# Nanobody design against a VOC domain-containing protein

The target is a VOC domain-containing protein, and the sequence used here may be a single domain of it. The binding site spans helices, strands and loops, mixing hydrophobic side chains with acidic residues and accessible backbone. The binder is a 118-residue nanobody (VHH).

Target sequence: MRIDLVTIVVEEYDPAIEFFTELLGFDLVEDSPSLTNDGRPKRWVVVRPPGAETGILLARADGEGQGVAVGNQVAGRVGFFLQVDHFDTAYERMVAAGVEFVTSPRTEPYGRVAVFLDIAGNRWDLLGPA

Starting nanobody: QVQLVESGGGLVQPGGSLRLSCVASGFTFNDHQSNWFRQAPGKEREFVAGVLQNGRFTYYADSVKGRFTVSRDDAKNTVYLQMNSLKPEDTGVYYCKRLDVELQEHLWGQGTQVTVSS

Predicted starting complex, target first:
Amino acid sequence: MRIDLVTIVVEEYDPAIEFFTELLGFDLVEDSPSLTNDGRPKRWVVVRPPGAETGILLARADGEGQGVAVGNQVAGRVGFFLQVDHFDTAYERMVAAGVEFVTSPRTEPYGRVAVFLDIAGNRWDLLGPA
Amino acid sequence: QVQLVESGGGLVQPGGSLRLSCVASGFTFNDHQSNWFRQAPGKEREFVAGVLQNGRFTYYADSVKGRFTVSRDDAKNTVYLQMNSLKPEDTGVYYCKRLDVELQEHLWGQGTQVTVSS
């Protein structure tokens, strides 16, 4: 048993795809036509870290209620944890690509950590060994 | 309380240019993303272009890519949309939407009219 997908609510599909693939280095696993529950067009978009089994469903906010959730679906807490094999390499690449880090790297017993924002504004831990 | 004010709209001929501004007034806020949307009469509001806080990641709808450029001037709390090679289909009310990540609050401007007509 595993969690298969975690949803991130975004403003628009294509900018979010570009962020996750180009800036974070994720794979675009799926991008196919779909329908809302009431039959309006949407897309089924899945991005996933290379080699991972769990993916992220990028869901475009639909209506005013979902629009307020963009960047706020975990109430401003760190909601996502990206483990990498080489922290300093990943950190430097992500900064150079334009990812916004809201903390400087620090060293903890479990490894190096820094907090970054995704395109929607959600907080993530970047984690890994030095 | 922070307010967003768009300006720079107007009437322009096809092929012309306009520069829109979105100024944050009131207290300084720390936004993450700033997006431009537009709405034509009888149509749904659509995404146009956006920029992240550091200005290094910009993104565009396919319909405006290559013609529009988004930028920001943090000293003036302003986000710009430079619109070149304007077409009649660019006509609409242009809105800016900015996310304040500290307040967890989305802010909308009241909009500025852009009309592209012969």

Numbering runs sequentially along each chain and follows no antibody scheme. Structures and binding changes alike come from a computed assessment of each variant's interface, not from measurement. Each variant is made from, and compared with, the best design so far, called the template. All replacements are in the nanobody.

## 1. H32L and R56H

Together, H32L in CDR1 and R56H in CDR2 are predicted to weaken binding greatly. In the template, His32 hydrogen-bonds to target Glu100 and the Asp118 backbone while resting against Leu117 and Gly121. Nanobody Arg56 donates hydrogen bonds to the backbone of target Val95 and Ala96.

The variant cannot be placed reliably on the target. Leucine has no side-chain hydrogen-bonding group and histidine lacks arginine's reach, so either could be responsible. The starting design remains the template.

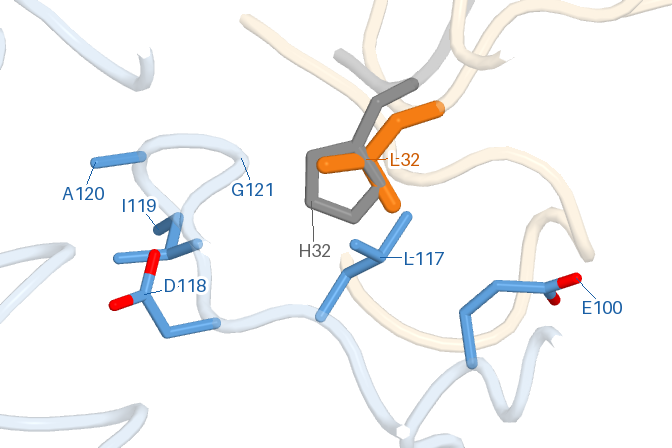
H32L beside target Glu100, Leu117, Asp118 and Gly121, with the old side chain in gray, the new one in orange and target residues in blue. In every panel, a dashed line is a polar contact in that particular model; the discussion ignores those that don't recur across predictions.

## 2. Q33T and Q53R

Q33T in CDR1 with Q53R in CDR2 gives a predicted gain. Gln33 hydrogen-bonds to the backbone of target Ile119, which the shorter threonine only grazes. At nanobody position 53, arginine lies against target Glu100, as glutamine does.

These contacts do not explain the gain. A positive charge beside Glu100 plausibly helps, but neither replacement is tested alone. Both enter the template.

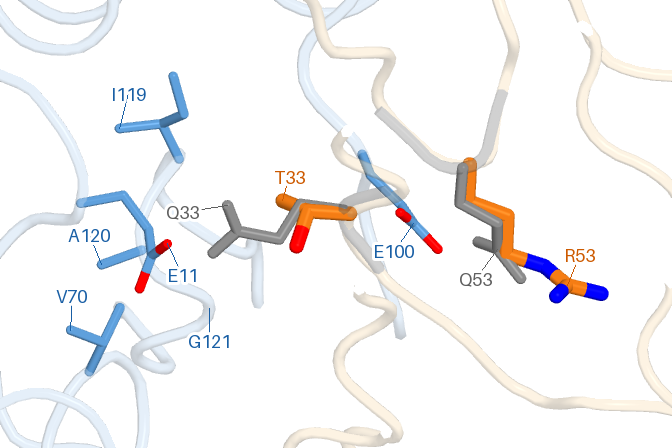
Q33T and Q53R with target residues including Glu100 and Ile119.

## 3. L52R and R53H

Combining L52R and R53H, both in CDR2, is predicted to be severely damaging. The template's Leu52 sits against target Phe19, and its Arg53 against target Glu100. No dependable binding arrangement emerges for the variant. Putting a charge by an aromatic patch while removing one near an acid may be costly on both counts. The template is unchanged.

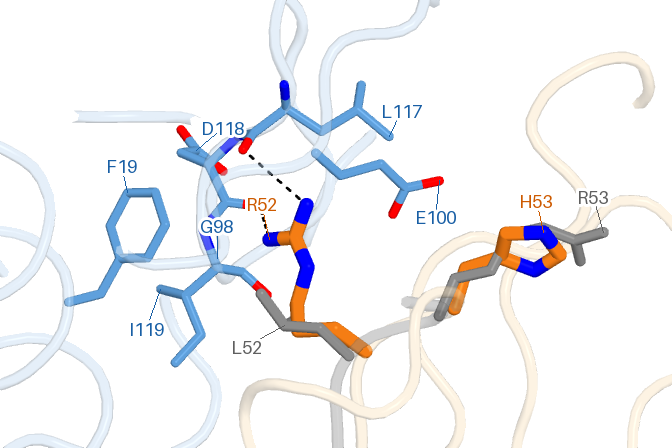
L52R and R53H with target residues including Phe19, Glu100 and Ile119.

## 4. H32Y

On its own, H32Y in CDR1 is predicted to strengthen binding. Tyrosine trades histidine's hydrogen bond to target Glu100 for close packing against it. It retains the contacts with target Leu117, Gly121 and the Asp118 backbone, and adds a hydrogen bond to the Leu117 backbone.

A larger ring that can still hydrogen-bond seems to suit this partly hydrophobic surface, even though nanobody Arg53 no longer lies against Glu100. Tyr32 is carried forward.

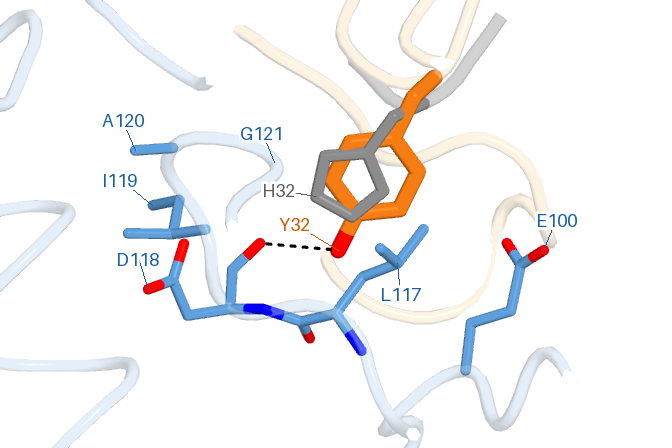
H32Y with target residues including Glu100, Leu117, Asp118 and Gly121.

## 5. T33H and L103T

The pairing of T33H in CDR1 and L103T in CDR3 is predicted to be advantageous. Whereas Thr33 hardly reaches target Ile119, histidine rests against it and hydrogen-bonds to the target's Asp118 backbone. Nanobody position 103 makes no lasting target contact with either residue.

Elsewhere, nanobody Leu52, Asn54 and Val101 gain packing on target Ile119, Glu100 and Leu117, respectively. Nanobody Tyr32 gives up its Asp118 bond and its packing on Glu100 and Leu117. His33 appears to take over as the anchor here, although an indirect contribution from Thr103 cannot be excluded. Both replacements join the template.

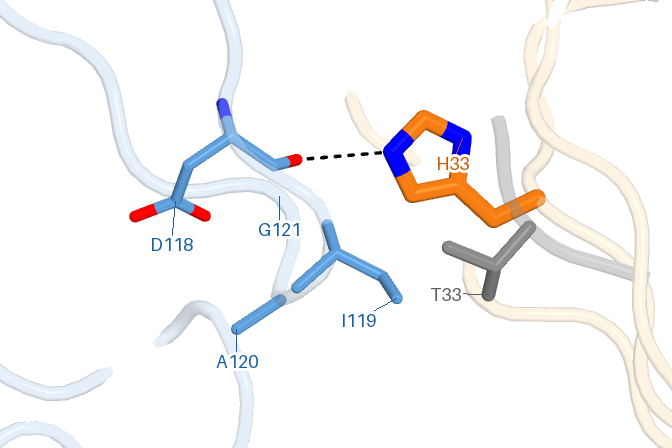
T33H next to target Asp118, Ile119, Ala120 and Gly121.

## 6. F57K

F57K in CDR2 brings a large predicted loss. Phe57 fits among target Glu18, Phe19, Leu23 and Ile119. Lysine still touches Glu18 and Leu23 and forms a salt bridge with Glu18, but loses Phe19 and Ile119. Nanobody Leu52 also leaves Phe19, and His33 loses its backbone bond.

An ion pair at the rim apparently cannot make up for a poorly covered hydrophobic patch. The template keeps Phe57.

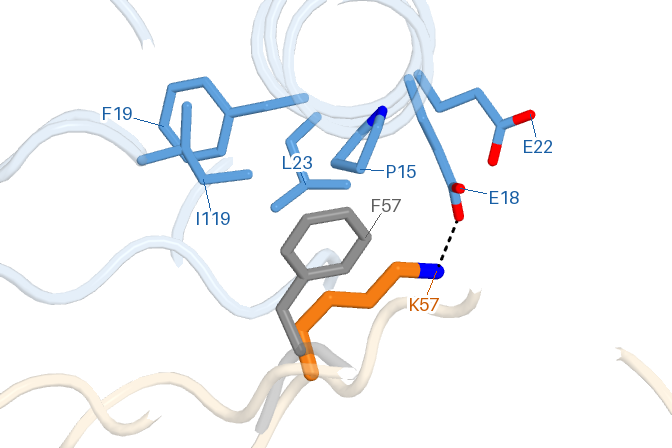
F57K among target residues including Glu18, Phe19, Leu23 and Ile119.

## 7. N35G

With N35G, at the end of CDR1, binding is predicted to weaken sharply. Asn35 only brushes target Glu11, yet the variant's position on the target becomes uncertain. So slight a contact does not account for the result; glycine may loosen the nanobody's own structure beneath its loops. Asn35 stays.

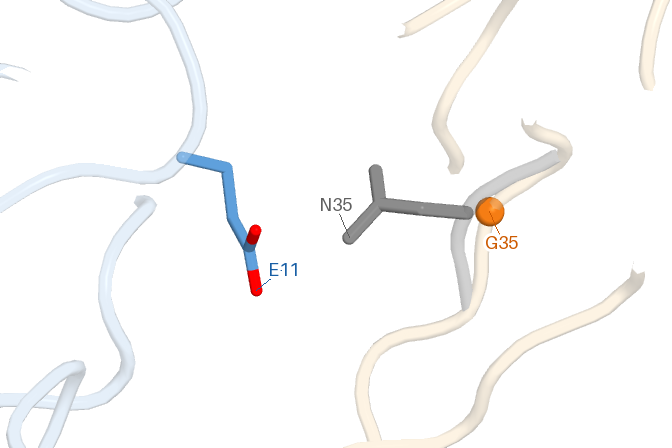
N35G near target Glu11, with the variant overlaid on the template's pose.

## 8. F57Y and V101S

F57Y in CDR2 and V101S in CDR3 are together predicted to be highly damaging. Of phenylalanine's four target partners, tyrosine keeps only Leu23, and nanobody Leu52 loses both Phe19 and Ile119. Val101 lies against target Leu117 and has a backbone hydrogen bond to target Arg123, whereas serine just skims Arg123. The salt bridge from nanobody Glu102 to Arg123 also disappears.

Each replacement adds a hydroxyl at a hydrophobic contact, so either may contribute. Neither is kept.

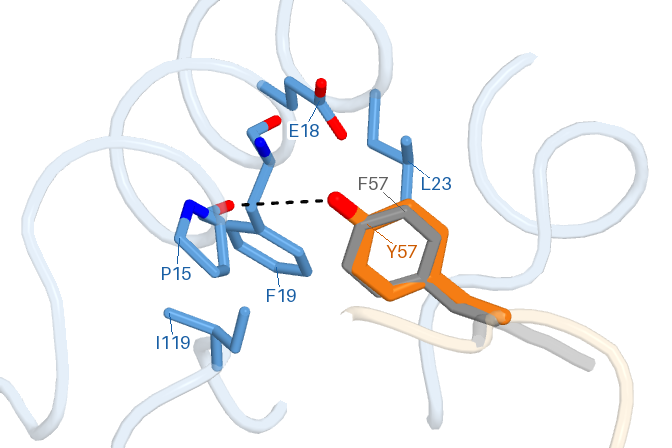
F57Y with target Pro15, Glu18, Phe19, Leu23 and Ile119.

## 9. H33F and V101T

H33F in CDR1 plus V101T in CDR3 produces a steep predicted loss. Phenylalanine cannot make histidine's bond to the target's Asp118 backbone, and it contacts target Glu11 and Ala120 instead of Ile119. Thr101 preserves the backbone bond to target Arg123 but not the packing on Leu117.

Both changes conserve rough shape while altering polarity, which suggests that shape alone is insufficient at one or both positions. The template stands.

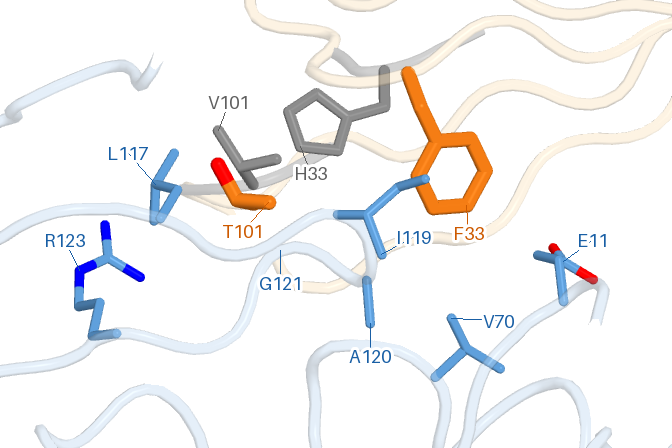
H33F and V101T with target residues including Glu11, Leu117, Ile119, Ala120 and Arg123.

## 10. N35Y and N54G

N35Y in CDR1 and N54G in CDR2 are jointly predicted to weaken binding substantially. Tyr35 makes fuller contact with target Glu11 than asparagine does. Gly54, however, loses the hydrogen bond to the target's Gly98 backbone and most of the contact with Glu100.

Nanobody Arg56 exchanges its bond to target Ala96 for one to the Val99 backbone and a salt bridge with Glu100, while His33 comes off Ile119. The new contacts seemingly fail to replace the old, and neither replacement is retained.

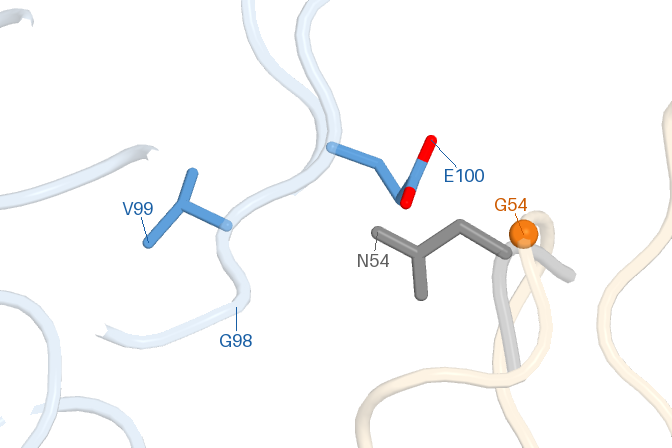
N54G beside target Gly98, Val99 and Glu100.

## 11. N35R and R56G

A large predicted loss follows from N35R in CDR1 with R56G in CDR2. Arg35 turns a glancing contact with target Glu11 into a salt bridge. Gly56 has no persistent target contact, forfeiting arginine's bonds to the Val95 and Ala96 backbone and its packing on Gly98. Nanobody His33 also loses its Asp118 bond.

Arg56 probably secures the end of a target helix through its free carbonyls, but bulk at position 35 could also be at fault. The variant is set aside.

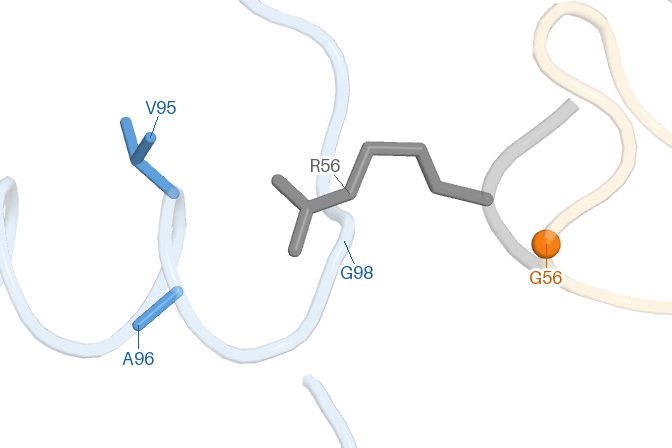
R56G near target Val95, Ala96 and Gly98.

## 12. L52R

Made alone, L52R in CDR2 is predicted to be very damaging. Leucine contacts target Phe19 and Ile119. Arginine keeps Ile119 and adds a salt bridge with target Glu100 and hydrogen bonds to the Asp118 and Ile119 backbone, but abandons Phe19.

Nanobody His33 shifts from Asp118 and Ile119 to Glu100, and framework Phe47 loses target Pro15. The added polar bonds seem to come at the expense of better contacts. This replacement could also suffice to explain variant 3, though the template differs. Leu52 remains.

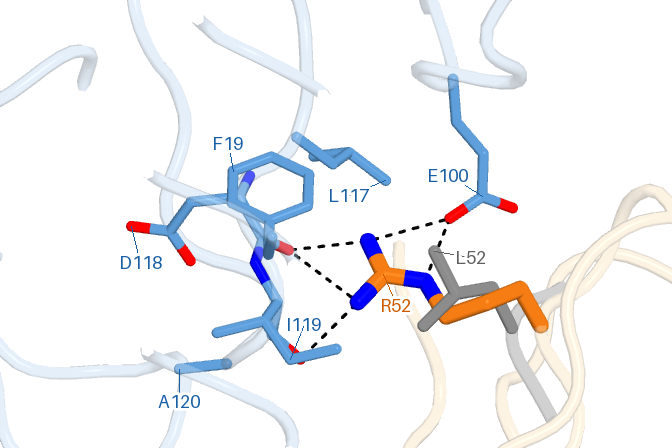
L52R with target residues including Phe19, Glu100, Asp118 and Ile119.

## 13. H33G

H33G in CDR1 is predicted to weaken binding considerably. Removing the side chain eliminates both the bond to the target's Asp118 backbone and the packing on Ile119. Nanobody Tyr32 recovers its earlier contacts with target Glu100, Leu117 and Asp118, but apparently cannot compensate. This single replacement supports a real role for His33, which the template retains.

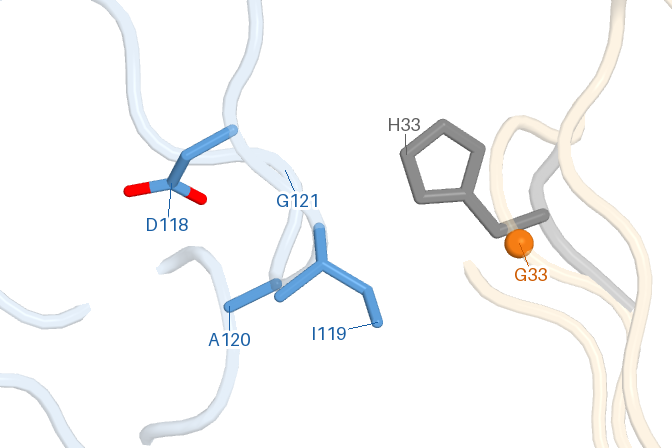
H33G next to target Asp118, Ile119, Ala120 and Gly121.

## 14. N54R and L99F

The variant carrying N54R in CDR2 and L99F in CDR3 shows a large predicted loss. Arg54 still lies against target Glu100 but lacks asparagine's bond to the Gly98 backbone. Nanobody Leu99 only skirts target Val70, Ala120 and Gly121, while phenylalanine presses against Gly71 and Gly121.

Nanobody His33 moves its hydrogen bond to the target's Ile119 backbone, and Arg56 loses its bond to Ala96. Either larger side chain may disturb the fit, and neither is adopted.

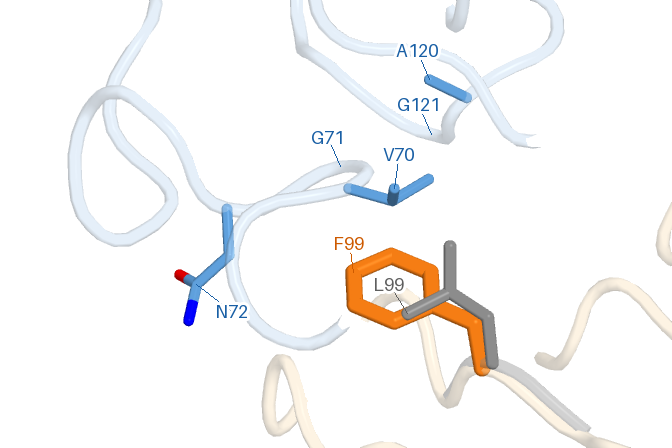
L99F with target Val70, Gly71, Asn72, Ala120 and Gly121.

## 15. R53Y

R53Y in CDR2 is predicted to be strongly damaging. In the current template, Arg53 forms a salt bridge with target Glu100. Tyrosine replaces this with a backbone hydrogen bond to Glu100 and packing on Glu100 and Leu117.

Nanobody His33 switches its bond from target Asp118 to Ile119, and nanobody Glu102 loses its salt bridge with target Arg123. Positive charge at position 53 thus appears more useful than aromatic surface, consistent with variants 2 and 3. Arg53 is kept.

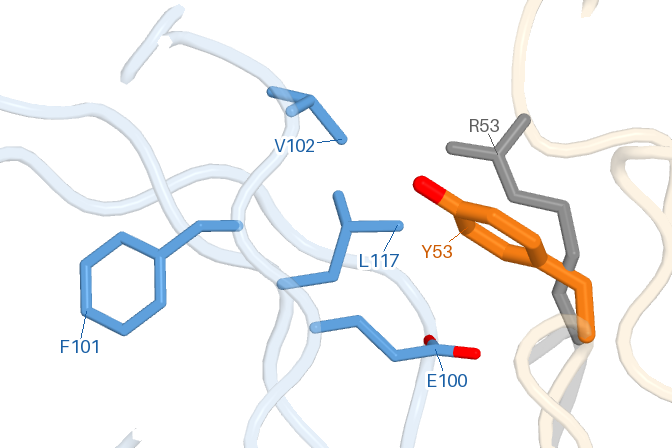
R53Y with target Glu100, Phe101, Val102 and Leu117.

## 16. V101I and E102Q

Two CDR3 replacements, V101I and E102Q, together bring a major predicted loss. Isoleucine preserves valine's contacts with target Leu117 and Arg123. Neutral Gln102 scarcely touches Arg123, where glutamate forms a salt bridge, and nanobody His33 again moves its bond from Asp118 to Ile119. The missing charge is the likelier cause, although it is not tested separately. The template is unchanged.

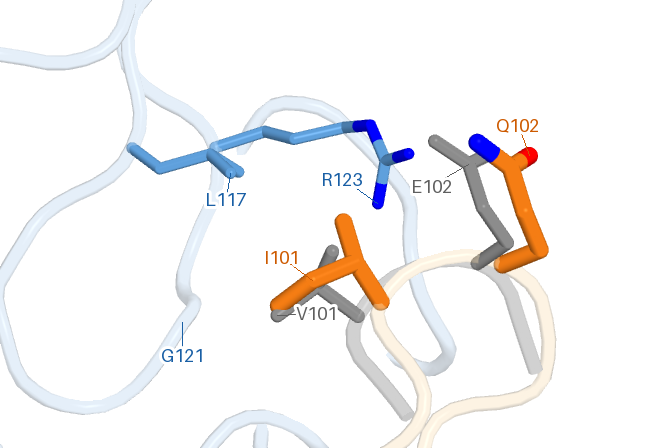
V101I and E102Q beside target Leu117, Gly121 and Arg123.

## The final design

The best design overall is variant 5, which differs from the start by H32Y, Q33H, Q53R and L103T. It is predicted to bind far more strongly than the starting nanobody, and its interface is modelled with confidence.

Final nanobody: QVQLVESGGGLVQPGGSLRLSCVASGFTFNDYHSNWFRQAPGKEREFVAGVLRNGRFTYYADSVKGRFTVSRDDAKNTVYLQMNSLKPEDTGVYYCKRLDVETQEHLWGQGTQVTVSS

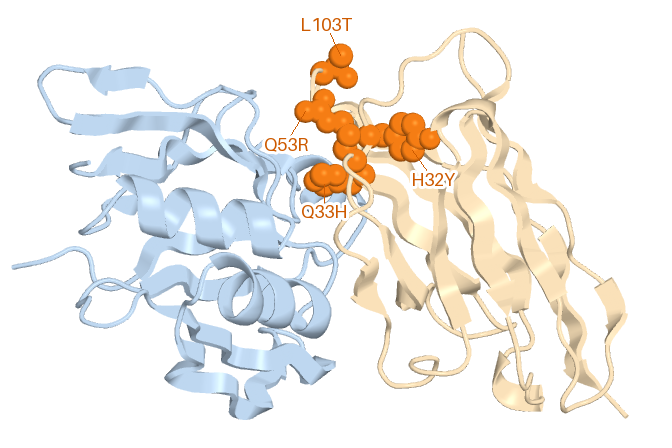
The whole final complex, with the target in pale blue, the nanobody in pale orange and side chains that differ from the start as orange spheres.

## What the target wants from a binder

The predictions favor hydrophobic cover for target Phe19, Leu23 and Ile119, supplied by nanobody Leu52 and Phe57, with Phe47 and Tyr59 alongside at target Pro15. Nanobody Val101 provides a smaller hydrophobic contact with target Leu117.

Around this core, they favor side chains that reach the target's backbone: His33 to Asp118, Asn54 to Gly98, and Arg56 to Val95 and Ala96. Tyrosine at nanobody position 32 gives a predicted gain over histidine, though its direct role recedes once His33 is present. Complementary charges pair nanobody Arg53 with target Glu100, nanobody Glu102 with target Arg123, and nanobody Lys97 with target Glu11. Lys97 is never varied, nor are nanobody Gln104 and His106, which lie along the target's surface near Val70 and Asn72.

The predictions argue against positive charges at nanobody positions 52 and 57, glycine at 33 or 35, and trading the charge at 53 for a ring. The variants with Lys57, Arg35 or Arg52 each gain a salt bridge yet suffer a large predicted loss, so a new ion pair appears not to pay when existing packing and backbone bonds are given up with it.